How can a binder hold a surface where greasy side chains lie among acidic and polar ones? It must cover the former without stripping the latter of hydrogen-bond partners. Here the target is a phage tail assembly protein from Eubacteriales, the site is mostly helix and loop, and the binder is a nanobody.

Target sequence, possibly one domain of the protein: MYQEISLRLNDGSEQKFPFLATGTTAYRYKQVFHQDLMILLNKMENSEDDQTDMTVGDKLAFIMNAQAEKKDMNRLNVDAFLTWADQFDGAELFLHMQEFVTLYLGSRRTTSKPKKEAAQLKGK

Starting nanobody: QVQLVESGGGLVQPGGSLRLSCAASGFTGKNFVMGWFRQDPGKEREFVAALRWRDGSTAYADSVKGRFTISRDNAKNTLYLQMNNPKPEDTAVYYCARTFLGEFSDSERHYPYWGQGTQVTVSS

Computed backbone of the complex, before any changes:
């Protein structure tokens, strides 16, 4: 599932970044960050409190951007994530967390989206 | 797995009333927003109304404010849309949707979970 999302860079400009969620997104997330993406998302979603790991969205965005740009999977690491994330204001990726999570969850072939409507959607 | 099932669609006369229901399952938390979107064939989905589950607060599109009322039954995990004084322009497929977390949004990009939709037809 592919989408372009406009993000504000540190210089105040906006740029469209590509994001791609695939069947290997959660696997790559675990290889890079040593955390289970679905366990973290389930905790955030089912928590009585609002507080969870606030970096889950940022890390997910990094993996999906790297997949869209066809980066070498073997070079994805925490240092590459930090370098990539430093392009943005400290809140920018967090403000888009629901879009990143929605893109990922939509890629899992659930019945949560109408198939006809999903086929007509275009990322902007 | 989150699942949403709409019911209650059908034919209604202008000035009449209709109540849509959305039965939700597959989650235990309260930190989300549930809402209604509607769509004409070949168009993008339009936001109708949303309810934040944790505190029961609501938001409405201007086109339905004062005529439609969104509500819930916490015990049944069911969202409602009471459609009073419907107009021919309210004719659409109505979709129930849920966000990942509890921030209001009128953008479908923030809703990873969708029902299959229910047709509402307002006769002229």
């Amino acid at each position: 599932m592919y989408q372009e999302i406009s993000l504000r860079l540190n210089d105040g400009s906006e740029q469209k970044f590509p994001f791609l969620a695939t069947g290997t997104t959660a696997y790559r997330y675990k290889q890079v960050f040593h955390q289970d993406l679905m366990i973290l998302l389930n905790k955030m979603e089912n928590s009585e409190d609002d507080q969870t790991d606030m970096t889950v969205g940022d890390k997910l965005a990094f993996i999906m951007n790297a997949q869209a740009e066809k980066k070498d999977m073997n070079r994805l690491n925490v240092d590459a994530f930090l370098t990539w994330a430093d392009q943005f204001d400290g809140a920018e990726l967090f403000l888009h967390m629901q879009e990143f999570v929605t893109l990922y969850l939509g890629s899992r072939r659930t019945t949560s989206k109408p198939k006809k409507e999903a086929a007509q959607l275009k990322g902007k | 797995q989150v699942q949403l099932v709409e019911s209650g669609g059908g034919l209604v006369q202008p000035g009449g009333s209709l109540r849509l229901s959305c039965a939700a399952s597959g989650f235990t938390g309260k930190n989300f927003v549930m809402g209604w979107f509607r769509q004409d064939p070949g168009k993008e989905r339009e936001f109708v109304a949303a309810l934040r589950w944790r505190d029961g607060s609501t938001a409405y599109a201007d086109s339905v404010k004062g005529r439609f009322t969104i509500s819930r039954d916490n015990a049944k995990n069911t969202l409602y849309l009471q459609m009073n004084n419907p107009k021919p322009e309210d004719t659409a497929v109505y979709y129930c949707a849920r966000t990942f977390l509890g921030e209001f949004s009128d953008s479908e990009r923030h809703y990873p979970y969708w029902g299959q939709g229910t047709q509402v037809t307002v006769s002229s």

Nothing here is measured: every structure and every effect on binding is a computed prediction. Numbering runs sequentially along each chain and follows no antibody scheme. Edits are always in the binder, and each step is made on, and compared with, the running best.

Step 1. Lys30, in the binder's CDR1 loop, makes no steady contact with the target. If we introduce Lys30→Ala, should we expect the binder to improve?

Prediction: No, expect no meaningful change. Alanine makes no steady contact either, though binder Leu101 loses a backbone hydrogen bond to target Gln98. The starting design remains the running best.

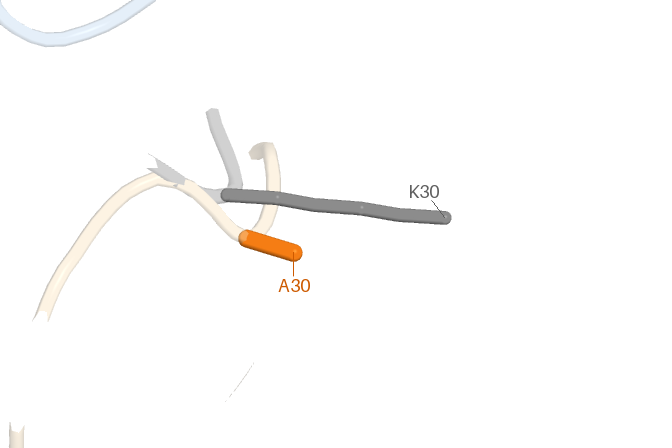
Lys30→Ala, with the old side chain gray and the new one orange; target residues, blue in these close-ups, are too distant to appear. These views use one predicted model apiece and draw its polar contacts as dashes; the text follows the consensus of the predictions, so the two can differ.

Step 2. Phe100 in CDR3 packs against target Leu41, Met44, Glu45, Val101 and Leu105. Gly29 in CDR1 grazes target Asn46, Arg54 in CDR2 grazes Ser47, and Glu108 in CDR3 has no steady partner. Will the target be bound less tightly after Gly29→Asp/Arg54→Gly/Phe100→Leu/Glu108→Asp?

Prediction: Yes, far less tightly. No reliable binding arrangement emerges, and the four edits cannot be judged separately.

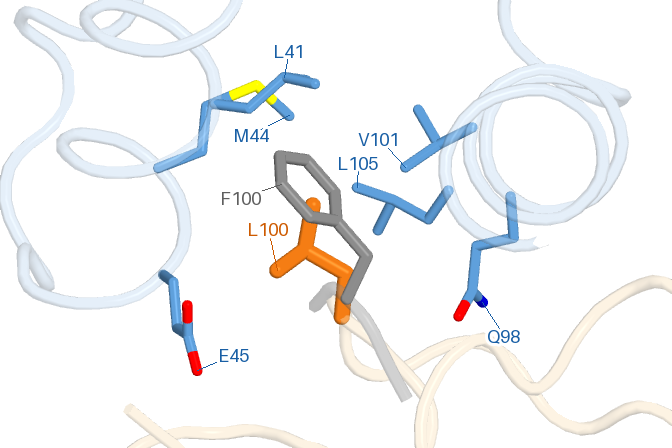
Phe100→Leu beside target Leu41, Met44, Glu45, Val101 and Leu105.

Step 3. Binder Asn31 only brushes target Ser47, and Glu103 only brushes Gln98; Phe100 and Glu108 are as before. True or false: relative to the running best, Asn31→Tyr/Phe100→Leu/Glu103→Tyr/Glu108→Asp would favor binding.

Prediction: True, and this becomes the running best. Tyr31 lies along the target's Ser47–Asp50 loop, and both it and Lys30 hydrogen-bond to Ser47, backbone to backbone. Tyr103 packs on target Phe94, Met97 and Gln98, bonding to the last through its backbone. Leu100 keeps target Met44, Glu45 and Val101, while Asp108 has no steady partner. The binder shifts, and its Arg98 trades a salt bridge with target Glu45 for a hydrogen bond to that residue's backbone. The tyrosines plausibly help by covering more surface, but no edit is isolated.

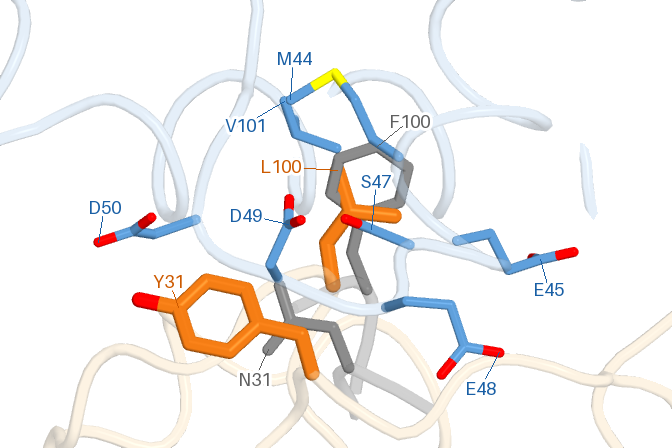
Phe100→Leu and Asn31→Tyr with target Met44, Glu45, Val101 and the Ser47–Asp50 loop.

Step 4. Binder Lys30 and Tyr31 now hold the target loop, Arg98 bonds to Glu45, and Leu100 covers Met44, Glu45 and Val101. If we introduce Lys30→Arg/Tyr31→Phe/Arg98→Gln/Leu100→His, should we expect improvement?

Prediction: No, expect a steep decline. The variant cannot be placed with confidence. Polar histidine may suit the greasy patch poorly, though any of the edits could be responsible.

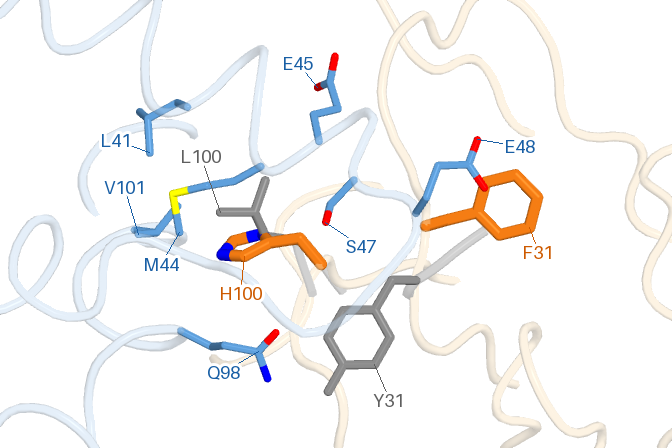
Leu100→His and Tyr31→Phe, laid onto the earlier pose, near target Met44, Glu45, Ser47, Glu48 and Val101.

Step 5. Binder Gly29 skims target Asn46–Glu48, Tyr31 lines the loop, Arg98 bonds to Glu45, and Tyr103 rests on Phe94, Met97 and Gln98. Will the target be bound less tightly after Gly29→Lys/Tyr31→Leu/Arg98→Gly/Tyr103→Lys?

Prediction: Yes, much less tightly, with no dependable pose. Losing both rings is one possible cause among several.

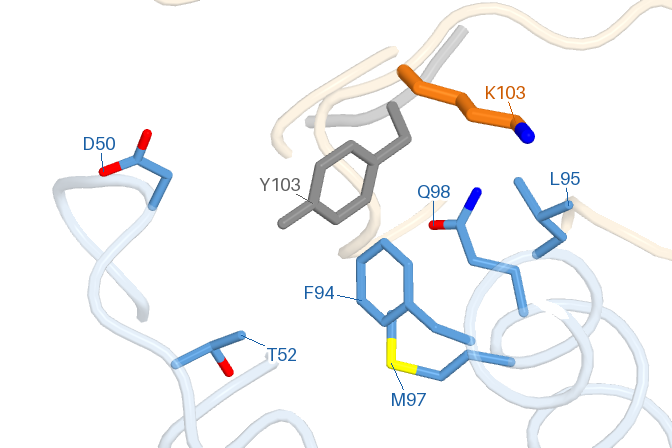
Tyr103→Lys, laid onto the earlier pose, near target Asp50, Phe94, Met97 and Gln98.

Step 6. Binder Arg109 packs on target Gln3, forms a salt bridge with Glu99 and bonds through its backbone to Thr102. Phe27 grazes target Glu45 and Asn46, Tyr103 covers the Phe94 patch, and Asp108 has no steady partner. True or false: Phe27→Tyr/Tyr103→Leu/Asp108→Ser/Arg109→His would favor binding.

Prediction: False; it would strongly disfavor binding, and the pose is uncertain. Histidine, shorter and mostly neutral, would be a poor substitute in the salt bridge, but its share of the loss is unknown.

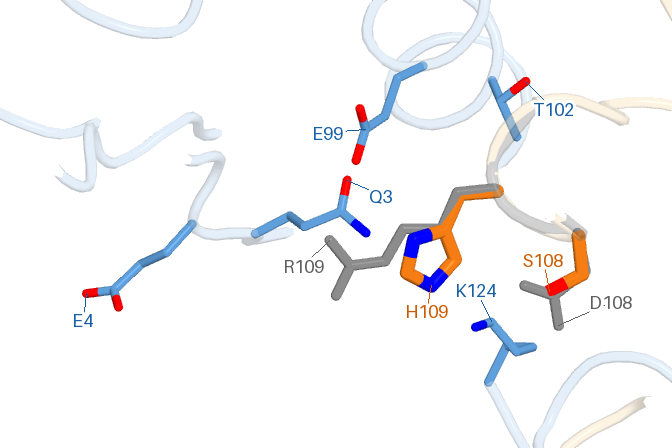
Arg109→His and Asp108→Ser, laid onto the earlier pose, near target Gln3, Glu4, Glu99 and Thr102.

Step 7. Binder Leu100 sits against target Met44, Glu45 and Val101. Should we expect Leu100→Arg alone to improve the binder?

Prediction: No, expect a large decline, with no convincing complex. Although Glu45 offers an opposite charge, burying a long, charged side chain against methionine and valine probably costs too much.

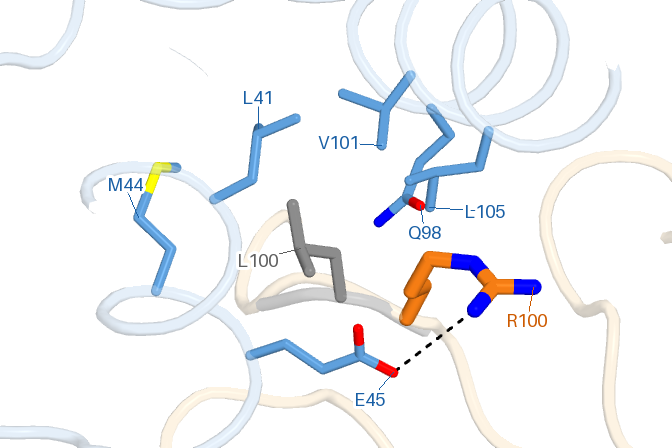
Leu100→Arg among target Leu41, Met44, Glu45, Val101 and Leu105.

Step 8. In CDR3, Thr99 packs on target Gln98, Leu100 covers the Met44 patch, Asp108 lacks a steady partner, and Tyr111 brushes Thr102. Will the target be bound less tightly after Thr99→Tyr/Leu100→Asn/Asp108→Thr/Tyr111→Val?

Prediction: Yes, far less tightly, and its placement is unresolved. Asparagine again brings polarity to a greasy spot, though three other edits cloud that reading.

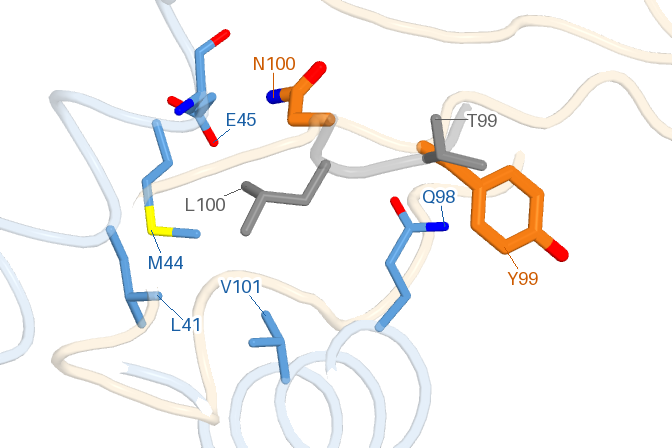
Leu100→Asn and Thr99→Tyr, laid onto the earlier pose, near target Met44, Glu45, Gln98 and Val101.

Step 9. Pro112 in CDR3 rests on target Thr102 and Leu105. True or false: Pro112→Val would favor binding.

Prediction: False; it would sharply disfavor binding. Valine packs on target Gln98 and Val101 instead, while binder Tyr103 loses its hold on Gln98 and binder Arg109 leaves Gln3. Proline's rigid ring may shape the loop for these other contacts.

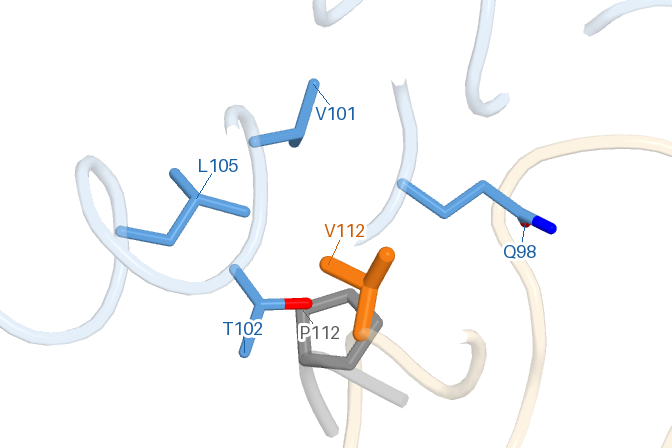
Pro112→Val with target Gln98, Val101, Thr102 and Leu105.

Step 10. Binder Tyr31 packs along target Ser47–Asp50 and bonds to the Ser47 backbone. If we introduce Tyr31→His, should we expect improvement?

Prediction: No, expect a severe decline. No trustworthy pose is found. The smaller ring may cover too little of the loop, so aromatic character alone seems insufficient.

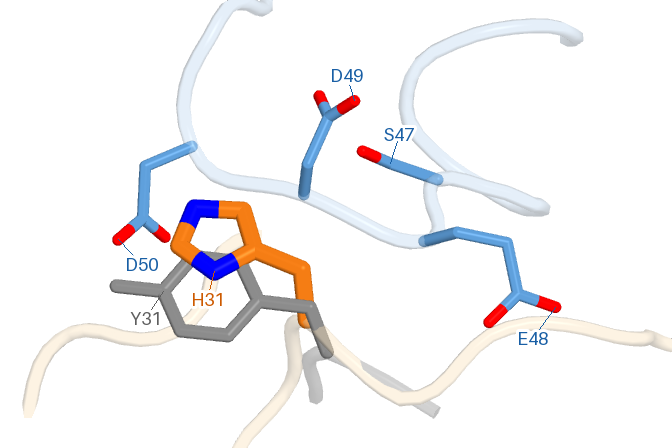
Tyr31→His beside target Ser47, Glu48, Asp49 and Asp50.

Step 11. Binder Thr99 packs only on target Gln98. Will the target be bound less tightly after Thr99→Ile?

Prediction: Yes, much less tightly, with no credible docking. That single contact does not explain so large a loss; threonine's size or hydroxyl may matter to the shape of CDR3.

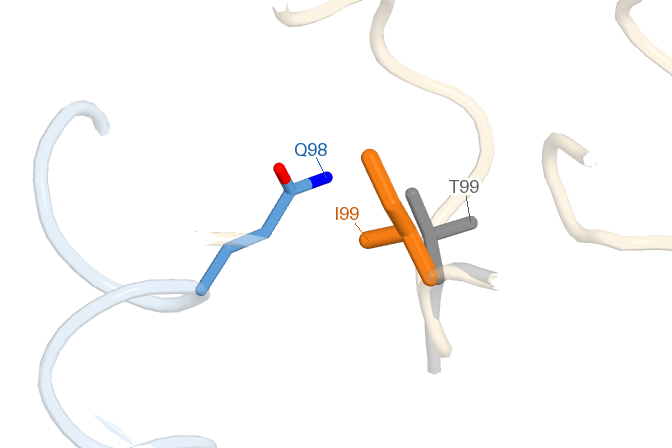
Thr99→Ile next to target Gln98.

Step 12. Binder Leu101 touches target Met44, Thr52 and Met97, and its backbone bonds to Gln98. True or false: Leu101→Val would favor binding.

Prediction: True, and the edit is carried forward. Valine keeps the backbone bond and packs on target Met44 and Gln98, while binder Tyr103 gains packing on Asp50. The shorter side chain may let its neighbor settle closer.

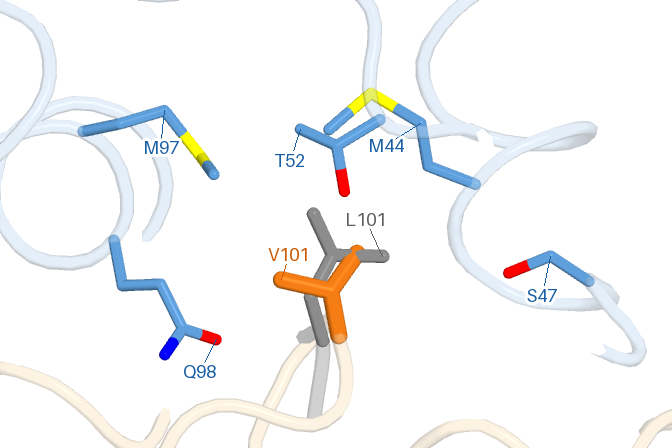
Leu101→Val with target Met44, Thr52, Met97 and Gln98.

Step 13. Binder Thr28 hydrogen-bonds to target Asn46 through side chain and backbone, Gly29 skims the adjoining loop, and Arg98 bonds to Glu45. Leu100 covers its patch and now bonds to target Gln98 through its backbone. Should we expect Thr28→Ile/Gly29→Ser/Arg98→His/Leu100→Ile to improve the binder?

Prediction: No, expect a major decline, without a reliable pose. Isoleucine lacks Thr28's bonding hydroxyl, but the cause cannot be singled out.

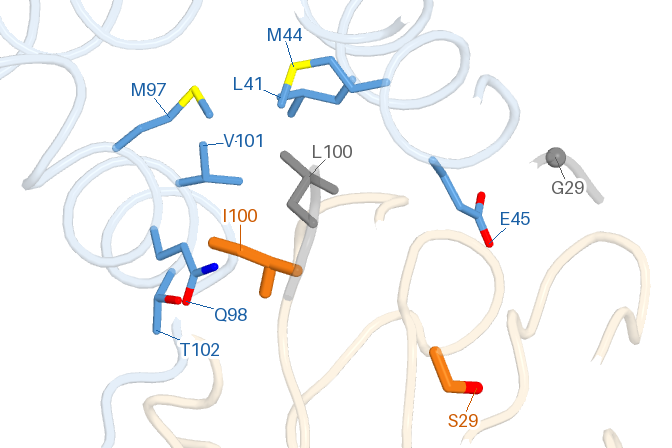
Leu100→Ile and Gly29→Ser, with target Leu41, Met44, Glu45, Gln98 and Val101 drawn.

Step 14. In the running best, binder Lys30 bonds to target Ser47, backbone to backbone. Will the target be bound less tightly if Lys30→Ala is made here?

Prediction: Yes, far less tightly. The backbone bond survives, but the binder shifts. Its Arg54 leaves target Asp49, its Tyr103 loses a hydrogen bond to Asp50, and its Val101 trades Met44 for Met97. Lysine's charge may help position the binder by the acidic loop, a role it apparently lacked in step 1, before CDR1 engaged Ser47.

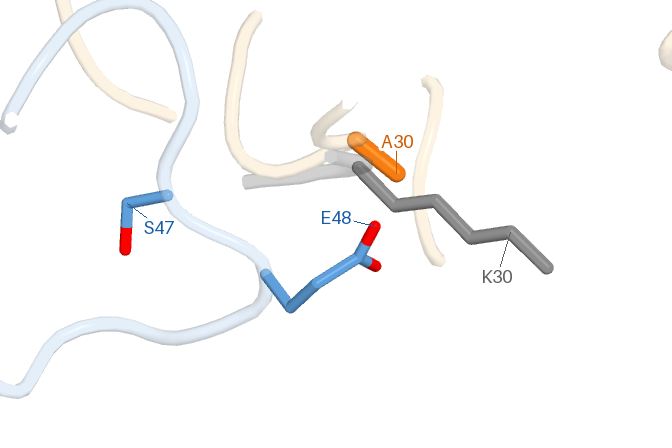
Lys30→Ala near target Ser47 and Glu48.

Step 15. Binder Gly26 grazes target Glu45, Arg98 bonds to that residue's backbone, Leu100 covers the Met44 patch, and Arg109 pairs with Glu99. True or false: Gly26→Arg/Arg98→Tyr/Leu100→Met/Arg109→Asn would favor binding.

Prediction: False; it would heavily disfavor binding, leaving the pose in doubt. Two arginines that engage target glutamates go at once, a plausible but unseparated cause.

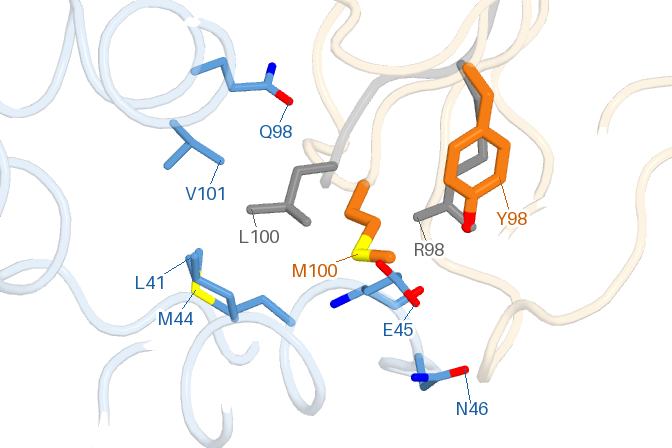
Leu100→Met and Arg98→Tyr, laid onto the earlier pose, near target Met44, Glu45, Asn46 and Val101.

Step 16. Binder Tyr103 hydrogen-bonds to target Asp50 and Thr52, packs on Asp50, Phe94 and Met97, and bonds through its backbone to Gln98. If we introduce Tyr103→Thr, should we expect improvement?

Prediction: No, expect a decline. Only the backbone bond remains at this position, though binder Val101 picks up target Met97. Threonine has a hydroxyl but is probably too short to bridge loop and helix.

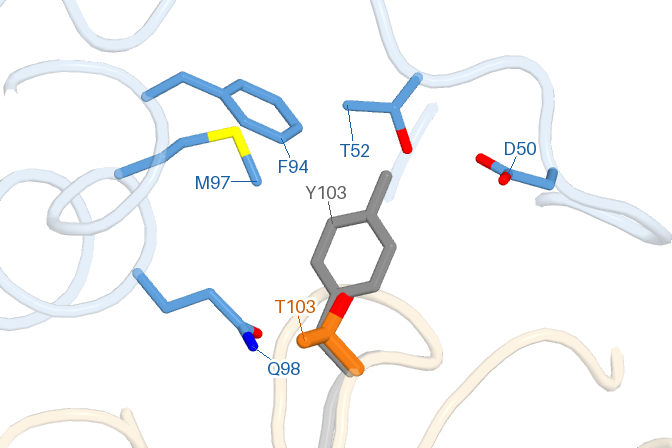
Tyr103→Thr with target Asp50, Thr52, Phe94, Met97 and Gln98.

The best design overall comes from step 12 and carries Asn31→Tyr/Phe100→Leu/Leu101→Val/Glu103→Tyr/Glu108→Asp. It is predicted to bind far better than the start, with moderate confidence in the modelled interface.

Final nanobody: QVQLVESGGGLVQPGGSLRLSCAASGFTGKYFVMGWFRQDPGKEREFVAALRWRDGSTAYADSVKGRFTISRDNAKNTLYLQMNNPKPEDTAVYYCARTLVGYFSDSDRHYPYWGQGTQVTVSS

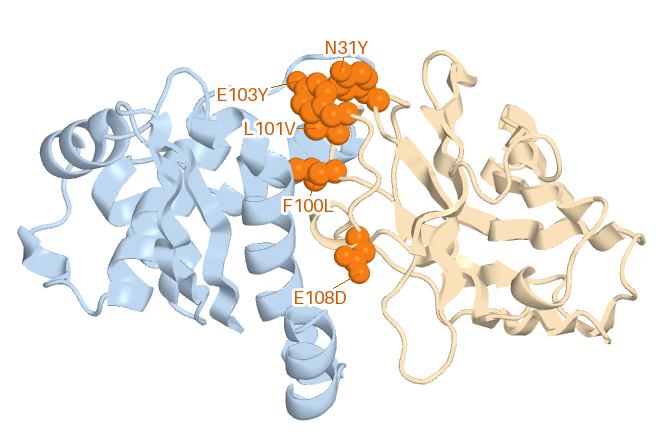
The final complex, with the target pale blue, the binder pale orange and side chains that differ from the start as orange spheres.

What, then, does this target want? The predictions favor nonpolar side chains at the center: binder Leu100 against target Met44 and Val101, and a compact valine at binder position 101. They favor tyrosines at 31 and 103, whose rings pack while their hydroxyls can reach target Asp50, with Lys30 kept near the acidic loop. Thr99 and Pro112 appear to support CDR3's fit against the helix bearing target Gln98.

Around the edge, the modelled interface pairs binder Thr28 with target Asn46, Arg98 and Tyr113 with Glu45, and Arg109 with Glu99, though none of these is tested alone. The predictions argue against arginine at 100, smaller substitutes for either tyrosine, isoleucine at 99, valine at 112, and trimming Lys30 once CDR1 lies against the target's loop.